User: The target is a VOC domain-containing protein: MRAKIALITVLTNKISKMKNFYTEVLGFTIKSETDGYIELVNEGVRFAICTRHIMADITDNHESFAEEHKGQAFELAFPCASAEDVKSTYHELVSKGAIPIKEPATMPWGQTTAFFADPEGNIHEIFAD

The starting antibody Fv, numbered sequentially along each chain, is: VH: QVQLVQSGAEVKKPGASVKVSCKASGYTFTDYIIHWVRQAPGQGLEWVGWIFPKLDLTFYAQKFRGRVTMTRDTSISTAYMELSRLRSDDTAVYYCARESDEGFYIVMAYWGRGTLVTVSS VL: QAVLTQPPSVSGAPGQRVTISCTGSSSYTEAVFIVHWYQQLPGTAPKLLIYGSDNRASGVPDRFSGSKSGTSASLAITGLQAEDEADYYCQSYNPSLNGQVFGGGTQLTVL

Structure prediction before any mutation:
Amino acid sequence: MRAKIALITVLTNKISKMKNFYTEVLGFTIKSETDGYIELVNEGVRFAICTRHIMADITDNHESFAEEHKGQAFELAFPCASAEDVKSTYHELVSKGAIPIKEPATMPWGQTTAFFADPEGNIHEIFAD
Amino acid sequence: QVQLVQSGAEVKKPGASVKVSCKASGYTFTDYIIHWVRQAPGQGLEWVGWIFPKLDLTFYAQKFRGRVTMTRDTSISTAYMELSRLRSDDTAVYYCARESDEGFYIVMAYWGRGTLVTVSS
Amino acid sequence: QAVLTQPPSVSGAPGQRVTISCTGSSSYTEAVFIVHWYQQLPGTAPKLLIYGSDNRASGVPDRFSGSKSGTSASLAITGLQAEDEADYYCQSYNPSLNGQVFGGGTQLTVL
């Protein structure tokens, strides 16, 4: 098999708050929405938010979807236009309700990054090359 | 249905510590940020910090950094704020407040009744 | 110092319109300046009125409204009623303090 990521799905017990965060704070547009499942417009790979309950149902009630998530298993990275844009974007996101994780910092190789969490506590980054 | 029940009033001497509790019910405790806000007698509101119970993640106002510790016990849905090296100007009502279900902003939508902490010689 | 500046008091007669200002210090830019409003009746905990500068919280009458221009925000109360006599606080995230900040509060008196 030559694997290719076709869809990323973020799981939640707070679908309404996650929807509002990804649309109003991160600026995504909704492609489609049903009860408990929202697909966002994204280039290159499909991106969705789904309730953990739906995932439990379609996996014959696998108990891991009833457990609260522990630690961080993946991260998403969102591009900014410049290092200054990372700095200003970080504070704008936090003012809008992103959970602050790490302030903007320039790495030794020249990339600037900052980290925030979404309402589920998933830690993601904004960056500029 | 969201309820935040705070511990009772406390009287402390300067130099002591106080730990105020906030027991949550009517929602999934780990899913929402709990703020702590204080109000000295006749004064305005002052943000102390917040805790996100899911990550055990805390964020403190600069003024309190080094003196405040916020913790939680997820087994009893309870958040705590401990303030050390108390001084007379720490006399205040201390509120816990949960963030909103609505929108995406970190705001203080549901409030406890407050806990009076009196620091006197 | 004062990161969010509010007038110490305002007053109005029943049925009138009053406004309460909240002005951000030079540490704010327009994009970061987002204001939330709280009402505190005597002897009670605060109550969220307005969030995100212009959204009413659930159960808040539509005679309360919020707005902002640049780094100045305003709470407007139309059809003023005796029960509106309270203290009003603005609150915002401040990037220089890296935290939440309340304004000093405004005492509204209904004459």

Expert: Every structure and binding effect here comes from computational prediction, not measurement.

User: Does heavy-chain F52S strengthen the antibody's hold on the target?

Expert: No, predicted binding gets weaker. In CDR-H2, Phe52 rests against the target's Ile99, Glu120 and Gly121, whereas serine finds no lasting partner and is probably too small to cover that surface. The starting design remains the current lead.

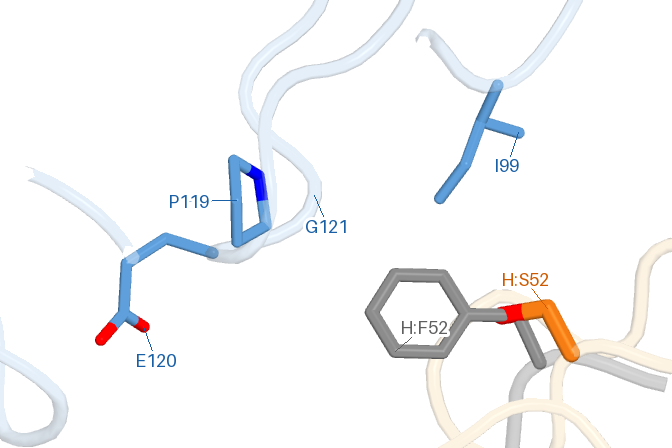
Heavy-chain F52S, with the old side chain gray, the new one orange, and target Ile99, Pro119, Glu120 and Gly121 blue. Throughout, dashed lines are the polar contacts of just the one model drawn; a bond that most other predictions lack is treated as absent in the text.

User: Is the mutant with heavy-chain F104Y and light-chain V32K worth pursuing?

Expert: No, it is predicted to bind worse. In CDR-H3, Phe104 meets target Asn20, Glu24, Val25 and Lys96, but tyrosine keeps only Lys96. In CDR-L1, Lys32 retains valine's contact with target His91 and adds Ser88 and Glu92. Either substitution could be responsible.

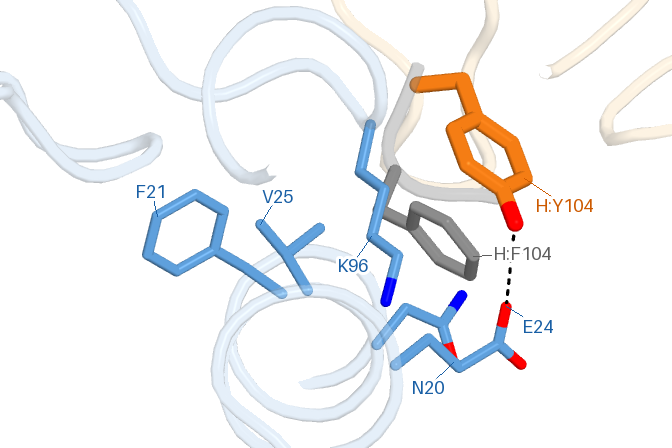
Heavy-chain F104Y with target Asn20, Glu24, Val25 and Lys96.

User: Does light-chain N98H leave binding intact?

Expert: Yes, predicted binding is essentially untouched. Histidine preserves this CDR-L3 position's hydrogen bond to target Glu103, and its extra packing there brings no evident benefit. Asparagine stays.

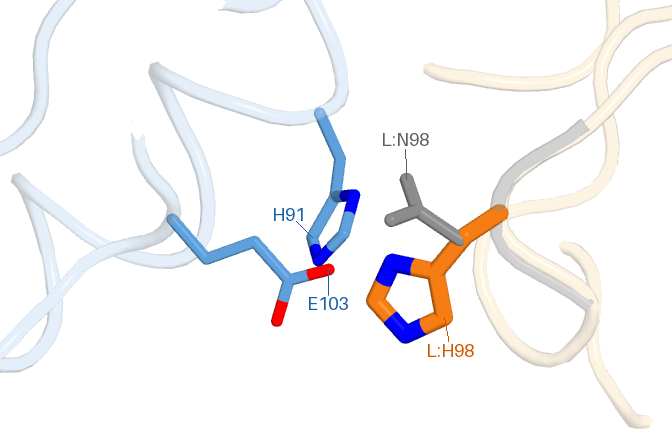
Light-chain N98H with target His91 and Glu103.

User: After heavy-chain E102W, does binding go down?

Expert: No, it stays level in the prediction, so the substitution is dropped. Glu102 in CDR-H3 only grazes target Lys17. Tryptophan makes a backbone hydrogen bond with target Asn20, but its large ring finds nowhere to pack.

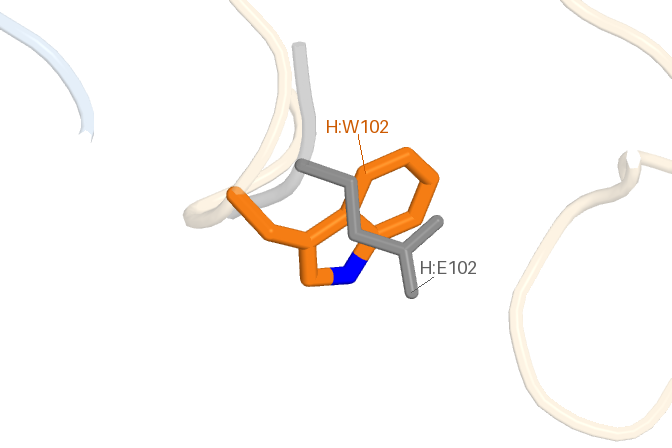
Heavy-chain E102W, with no target residue near enough to draw.

User: Verdict on heavy-chain Y105R?

Expert: Strongly detrimental, by prediction. Tyr105 in CDR-H3 lies against target Lys96. The mutant cannot be placed reliably, so its contacts are unknown, but a positive charge plausibly suits a lysine neighbour less than an aromatic ring does.

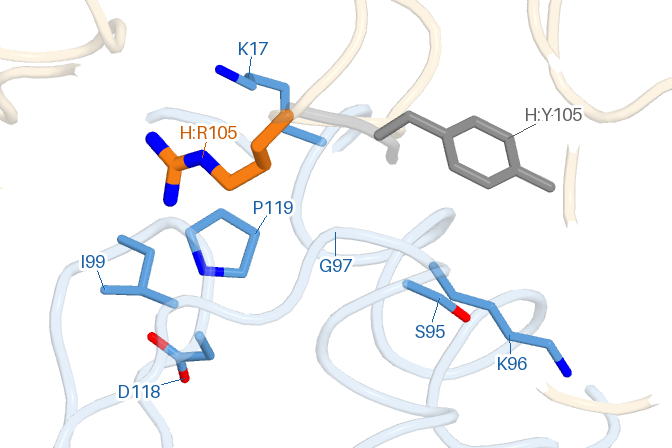
Heavy-chain Y105R with target residues including Lys17, Lys96 and Ile99.

User: Characterise the effect of heavy-chain L57V with light-chain Q100F.

Expert: Favourable: predicted binding improves, and this becomes the current lead. In CDR-H2, Leu57 skims target Ile99, Pro100 and Ile101, while valine settles against Ile101. In CDR-L3, Phe100 brushes target Val94, where glutamine had no stable contact. Light-chain Val32 also gains a backbone hydrogen bond to target Ser95. Better nonpolar fit may explain the gain, though neither substitution can be credited alone.

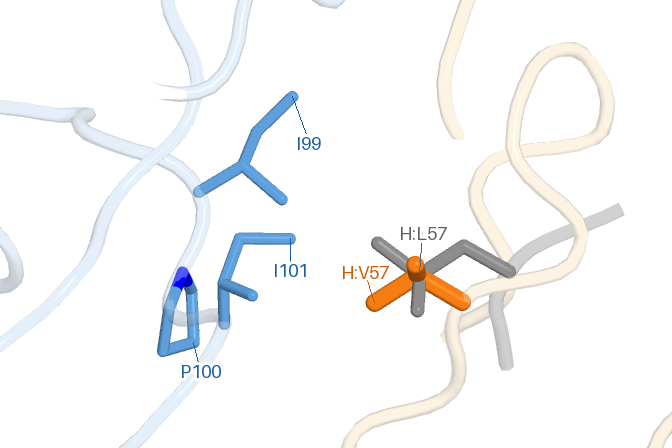
Heavy-chain L57V with target Ile99, Pro100 and Ile101.

User: Does heavy-chain E99K strengthen binding?

Expert: No, modelled binding weakens. Glu99 in CDR-H3 forms a salt bridge with target Lys17, while lysine has no steady partner. Heavy-chain Asp31 gains a salt bridge to target Lys14, but apparently cannot make up for the lost pair.

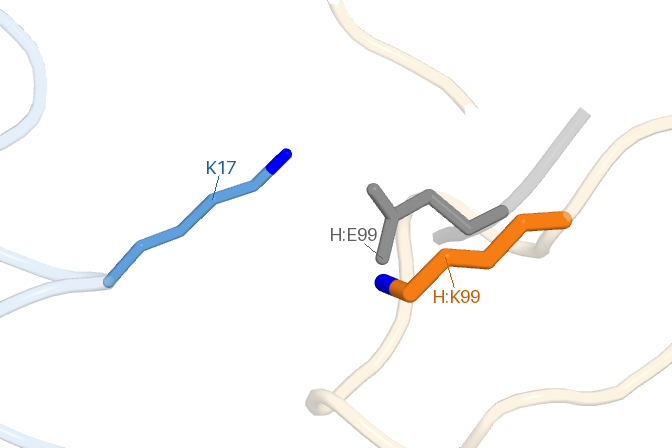
Heavy-chain E99K with target Lys17.

User: Is heavy-chain D31W with light-chain P95Y worth pursuing?

Expert: No, it is expected to bind worse. In CDR-H1, Trp31 keeps aspartate's contacts with target Lys14 and adds packing on Asn13 and a hydrogen bond to Glu68. In CDR-L3, Tyr95 meets target His91 as proline did. Light-chain Val32 loses its bond to target Ser95, but the contacts do not clearly explain the decline.

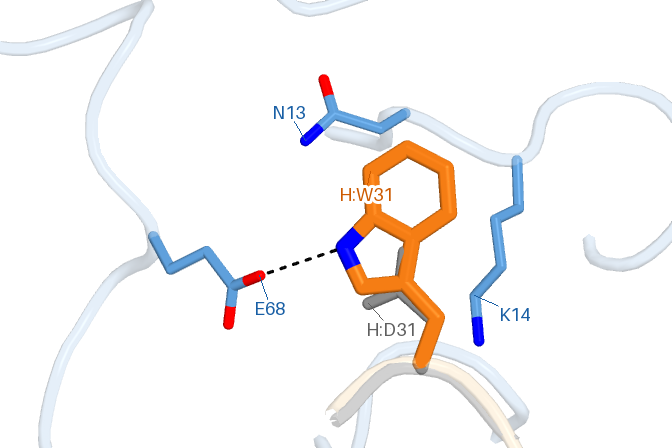
Heavy-chain D31W with target Asn13, Lys14 and Glu68.

User: Does heavy-chain F104Y alone leave binding intact?

Expert: Yes, computed binding hardly moves, and the current lead stands. Tyrosine loses target Lys96 but still covers the helical Asn20, Glu24 and Val25. This suggests that light-chain V32K, or the combination, hurt the earlier double mutant, although the background differs.

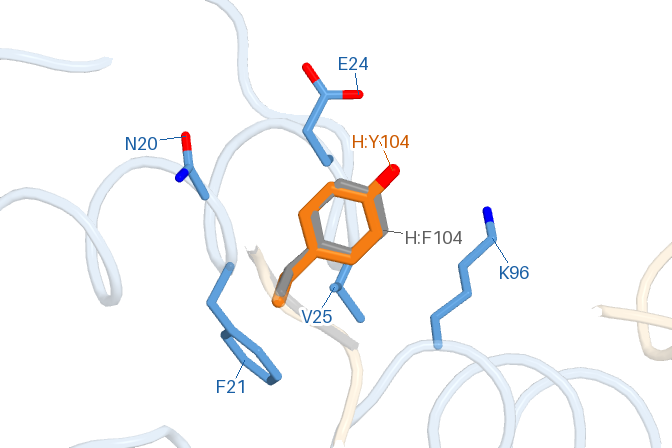
Heavy-chain F104Y with target Asn20, Phe21, Glu24, Val25 and Lys96.

User: Does binding drop after heavy-chain D31Y?

Expert: No, it is predicted to stay level, so Asp31 remains. Tyrosine keeps the contacts with target Lys14, hydrogen bonds to Asn13 and removes a like charge near Glu68. The bond to Lys14 runs through backbone, which may explain the tolerance.

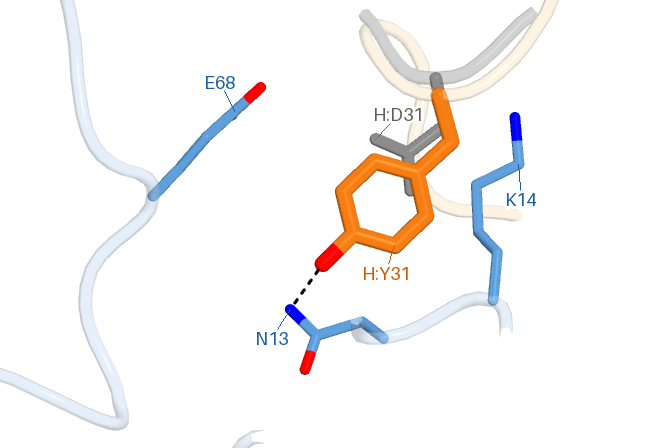
Heavy-chain D31Y with target Asn13, Lys14 and Glu68.

User: Verdict on heavy-chain Y105W?

Expert: Neutral in the prediction, and not carried forward. Tryptophan lies against target Lys96 just as tyrosine does, suggesting that either ring can cover the lysine's hydrocarbon stem.

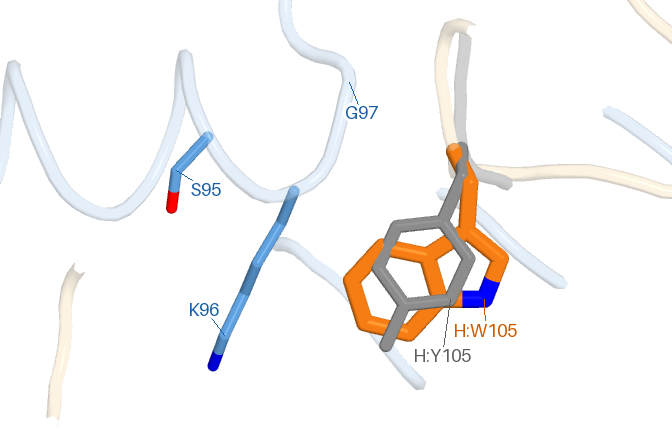
Heavy-chain Y105W with target Ser95, Lys96 and Gly97.

User: Characterise the effect of heavy-chain F104P.

Expert: Favourable: modelled binding improves, making this the current lead. Proline gives up target Lys96 but keeps Asn20, Glu24 and Val25, and heavy-chain Gly103 gains a backbone hydrogen bond to target Lys17. Proline restricts the backbone, so it may hold CDR-H3 in a shape that fits this helix.

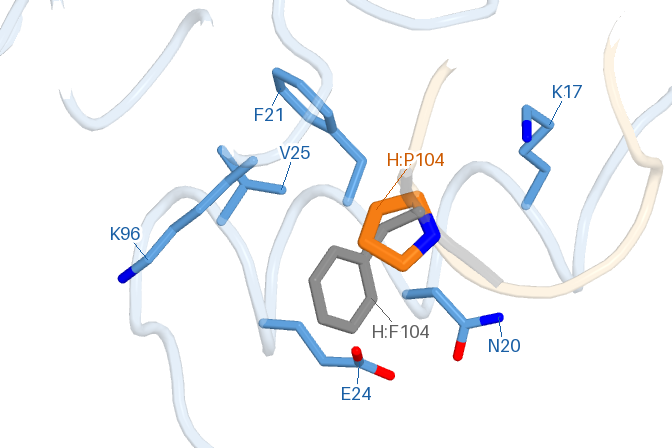
Heavy-chain F104P with target Lys17, Asn20, Glu24, Val25 and Lys96.

User: Does heavy-chain S100D strengthen the hold on the target?

Expert: Yes, it strengthens predicted binding and joins the current lead. Like serine, Asp100 in CDR-H3 makes a backbone hydrogen bond to target Lys17. Heavy-chain Gly103 loses its bond, while heavy-chain Glu102 gains hydrogen bonds to target Ser16 and Asn20. A loop adjustment or added negative charge near Lys17 may help, though no new salt bridge appears.

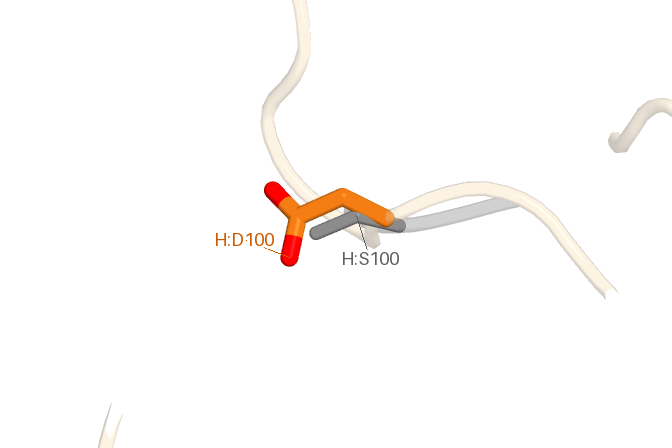
Heavy-chain S100D, with no target residue near enough to draw.

User: Is light-chain F100Y worth pursuing?

Expert: Not for binding, which is predicted to be unchanged. Both rings only brush target Val94, and the hydroxyl finds no partner on the target. Phenylalanine stays.

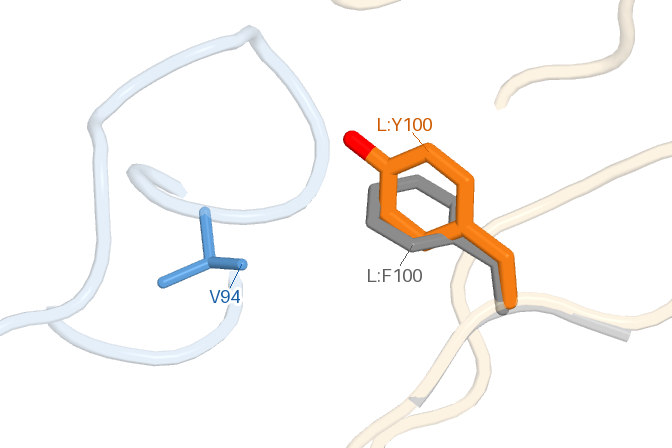
Light-chain F100Y with target Val94.

User: Does heavy-chain F52D with heavy-chain Y105R leave binding intact?

Expert: No, it severely impairs predicted binding. Asp52 scarcely reaches target Ile99, which phenylalanine covered. Arg105 abandons target Lys96 for Ile99 and Pro119, near the like charge of Lys14, and heavy-chain Pro104 loses target Asn20 and Glu24. Both substitutions trade a ring for a charge, and Y105R was already very damaging alone.

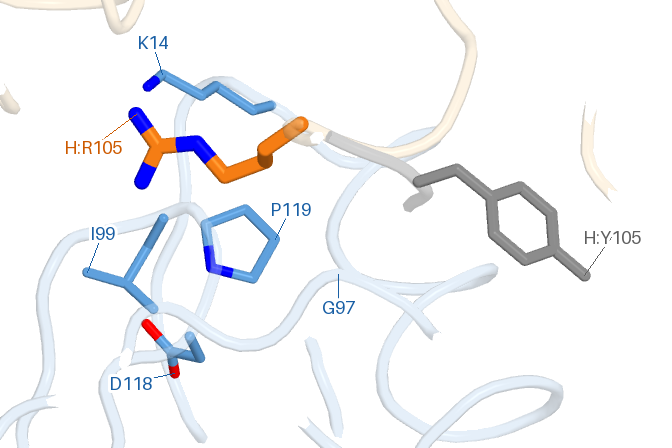
Heavy-chain Y105R, with the old binder laid onto the new pose, beside target Lys14, Ile99 and Pro119.

User: After heavy-chain P104Q, does binding go down?

Expert: Yes, it goes down in the prediction. Glutamine still touches target Asn20, Glu24 and Val25, but heavy-chain Glu102 loses its hydrogen bond to target Ser16. That fits the idea that proline contributes through loop shape.

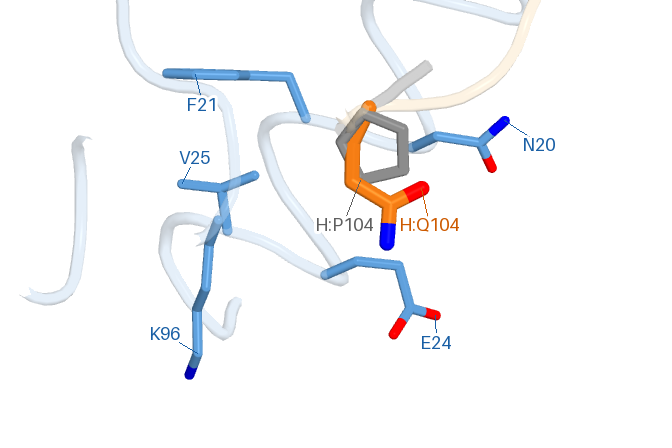
Heavy-chain P104Q with target Asn20, Glu24, Val25 and Lys96.

User: Which design comes out best overall?

Expert: The one carrying heavy-chain L57V, S100D and F104P with light-chain Q100F. It has a confidently modelled interface and is predicted to bind far better than the start.

Its sequence is: VH: QVQLVQSGAEVKKPGASVKVSCKASGYTFTDYIIHWVRQAPGQGLEWVGWIFPKLDVTFYAQKFRGRVTMTRDTSISTAYMELSRLRSDDTAVYYCAREDDEGPYIVMAYWGRGTLVTVSS VL: QAVLTQPPSVSGAPGQRVTISCTGSSSYTEAVFIVHWYQQLPGTAPKLLIYGSDNRASGVPDRFSGSKSGTSASLAITGLQAEDEADYYCQSYNPSLNGFVFGGGTQLTVL

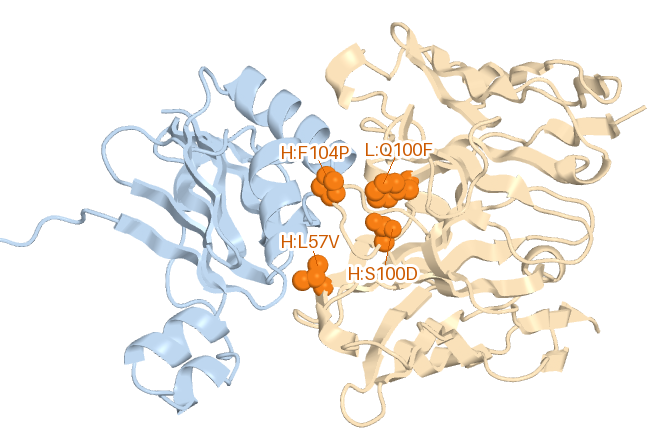
The final complex, with the target pale blue, the binder pale orange and side chains that differ from the start as orange spheres.

User: What does this target want from a binder?

Expert: In heavy-chain CDR-H3, the predictions favour acidic Glu99 and Asp100 near target Lys17, rigid Pro104 against the helix bearing target Asn20, Glu24 and Val25, and tyrosine or tryptophan at 105 against target Lys96.

Around target Ile99 to Ile101 they favour nonpolar cover, notably heavy-chain Phe52. Heavy-chain Val57 and light-chain Phe100 are supported only as a pair. Light-chain Tyr93 meets the helix around target His91 and Ser95, but its importance is untested.

The predictions argue against positive charge at heavy-chain 99 or 105, small polar residues at heavy-chain 52, and glutamine in place of heavy-chain Pro104. Larger rings at heavy-chain 31 or 102 bring no predicted gain, even when they add contacts.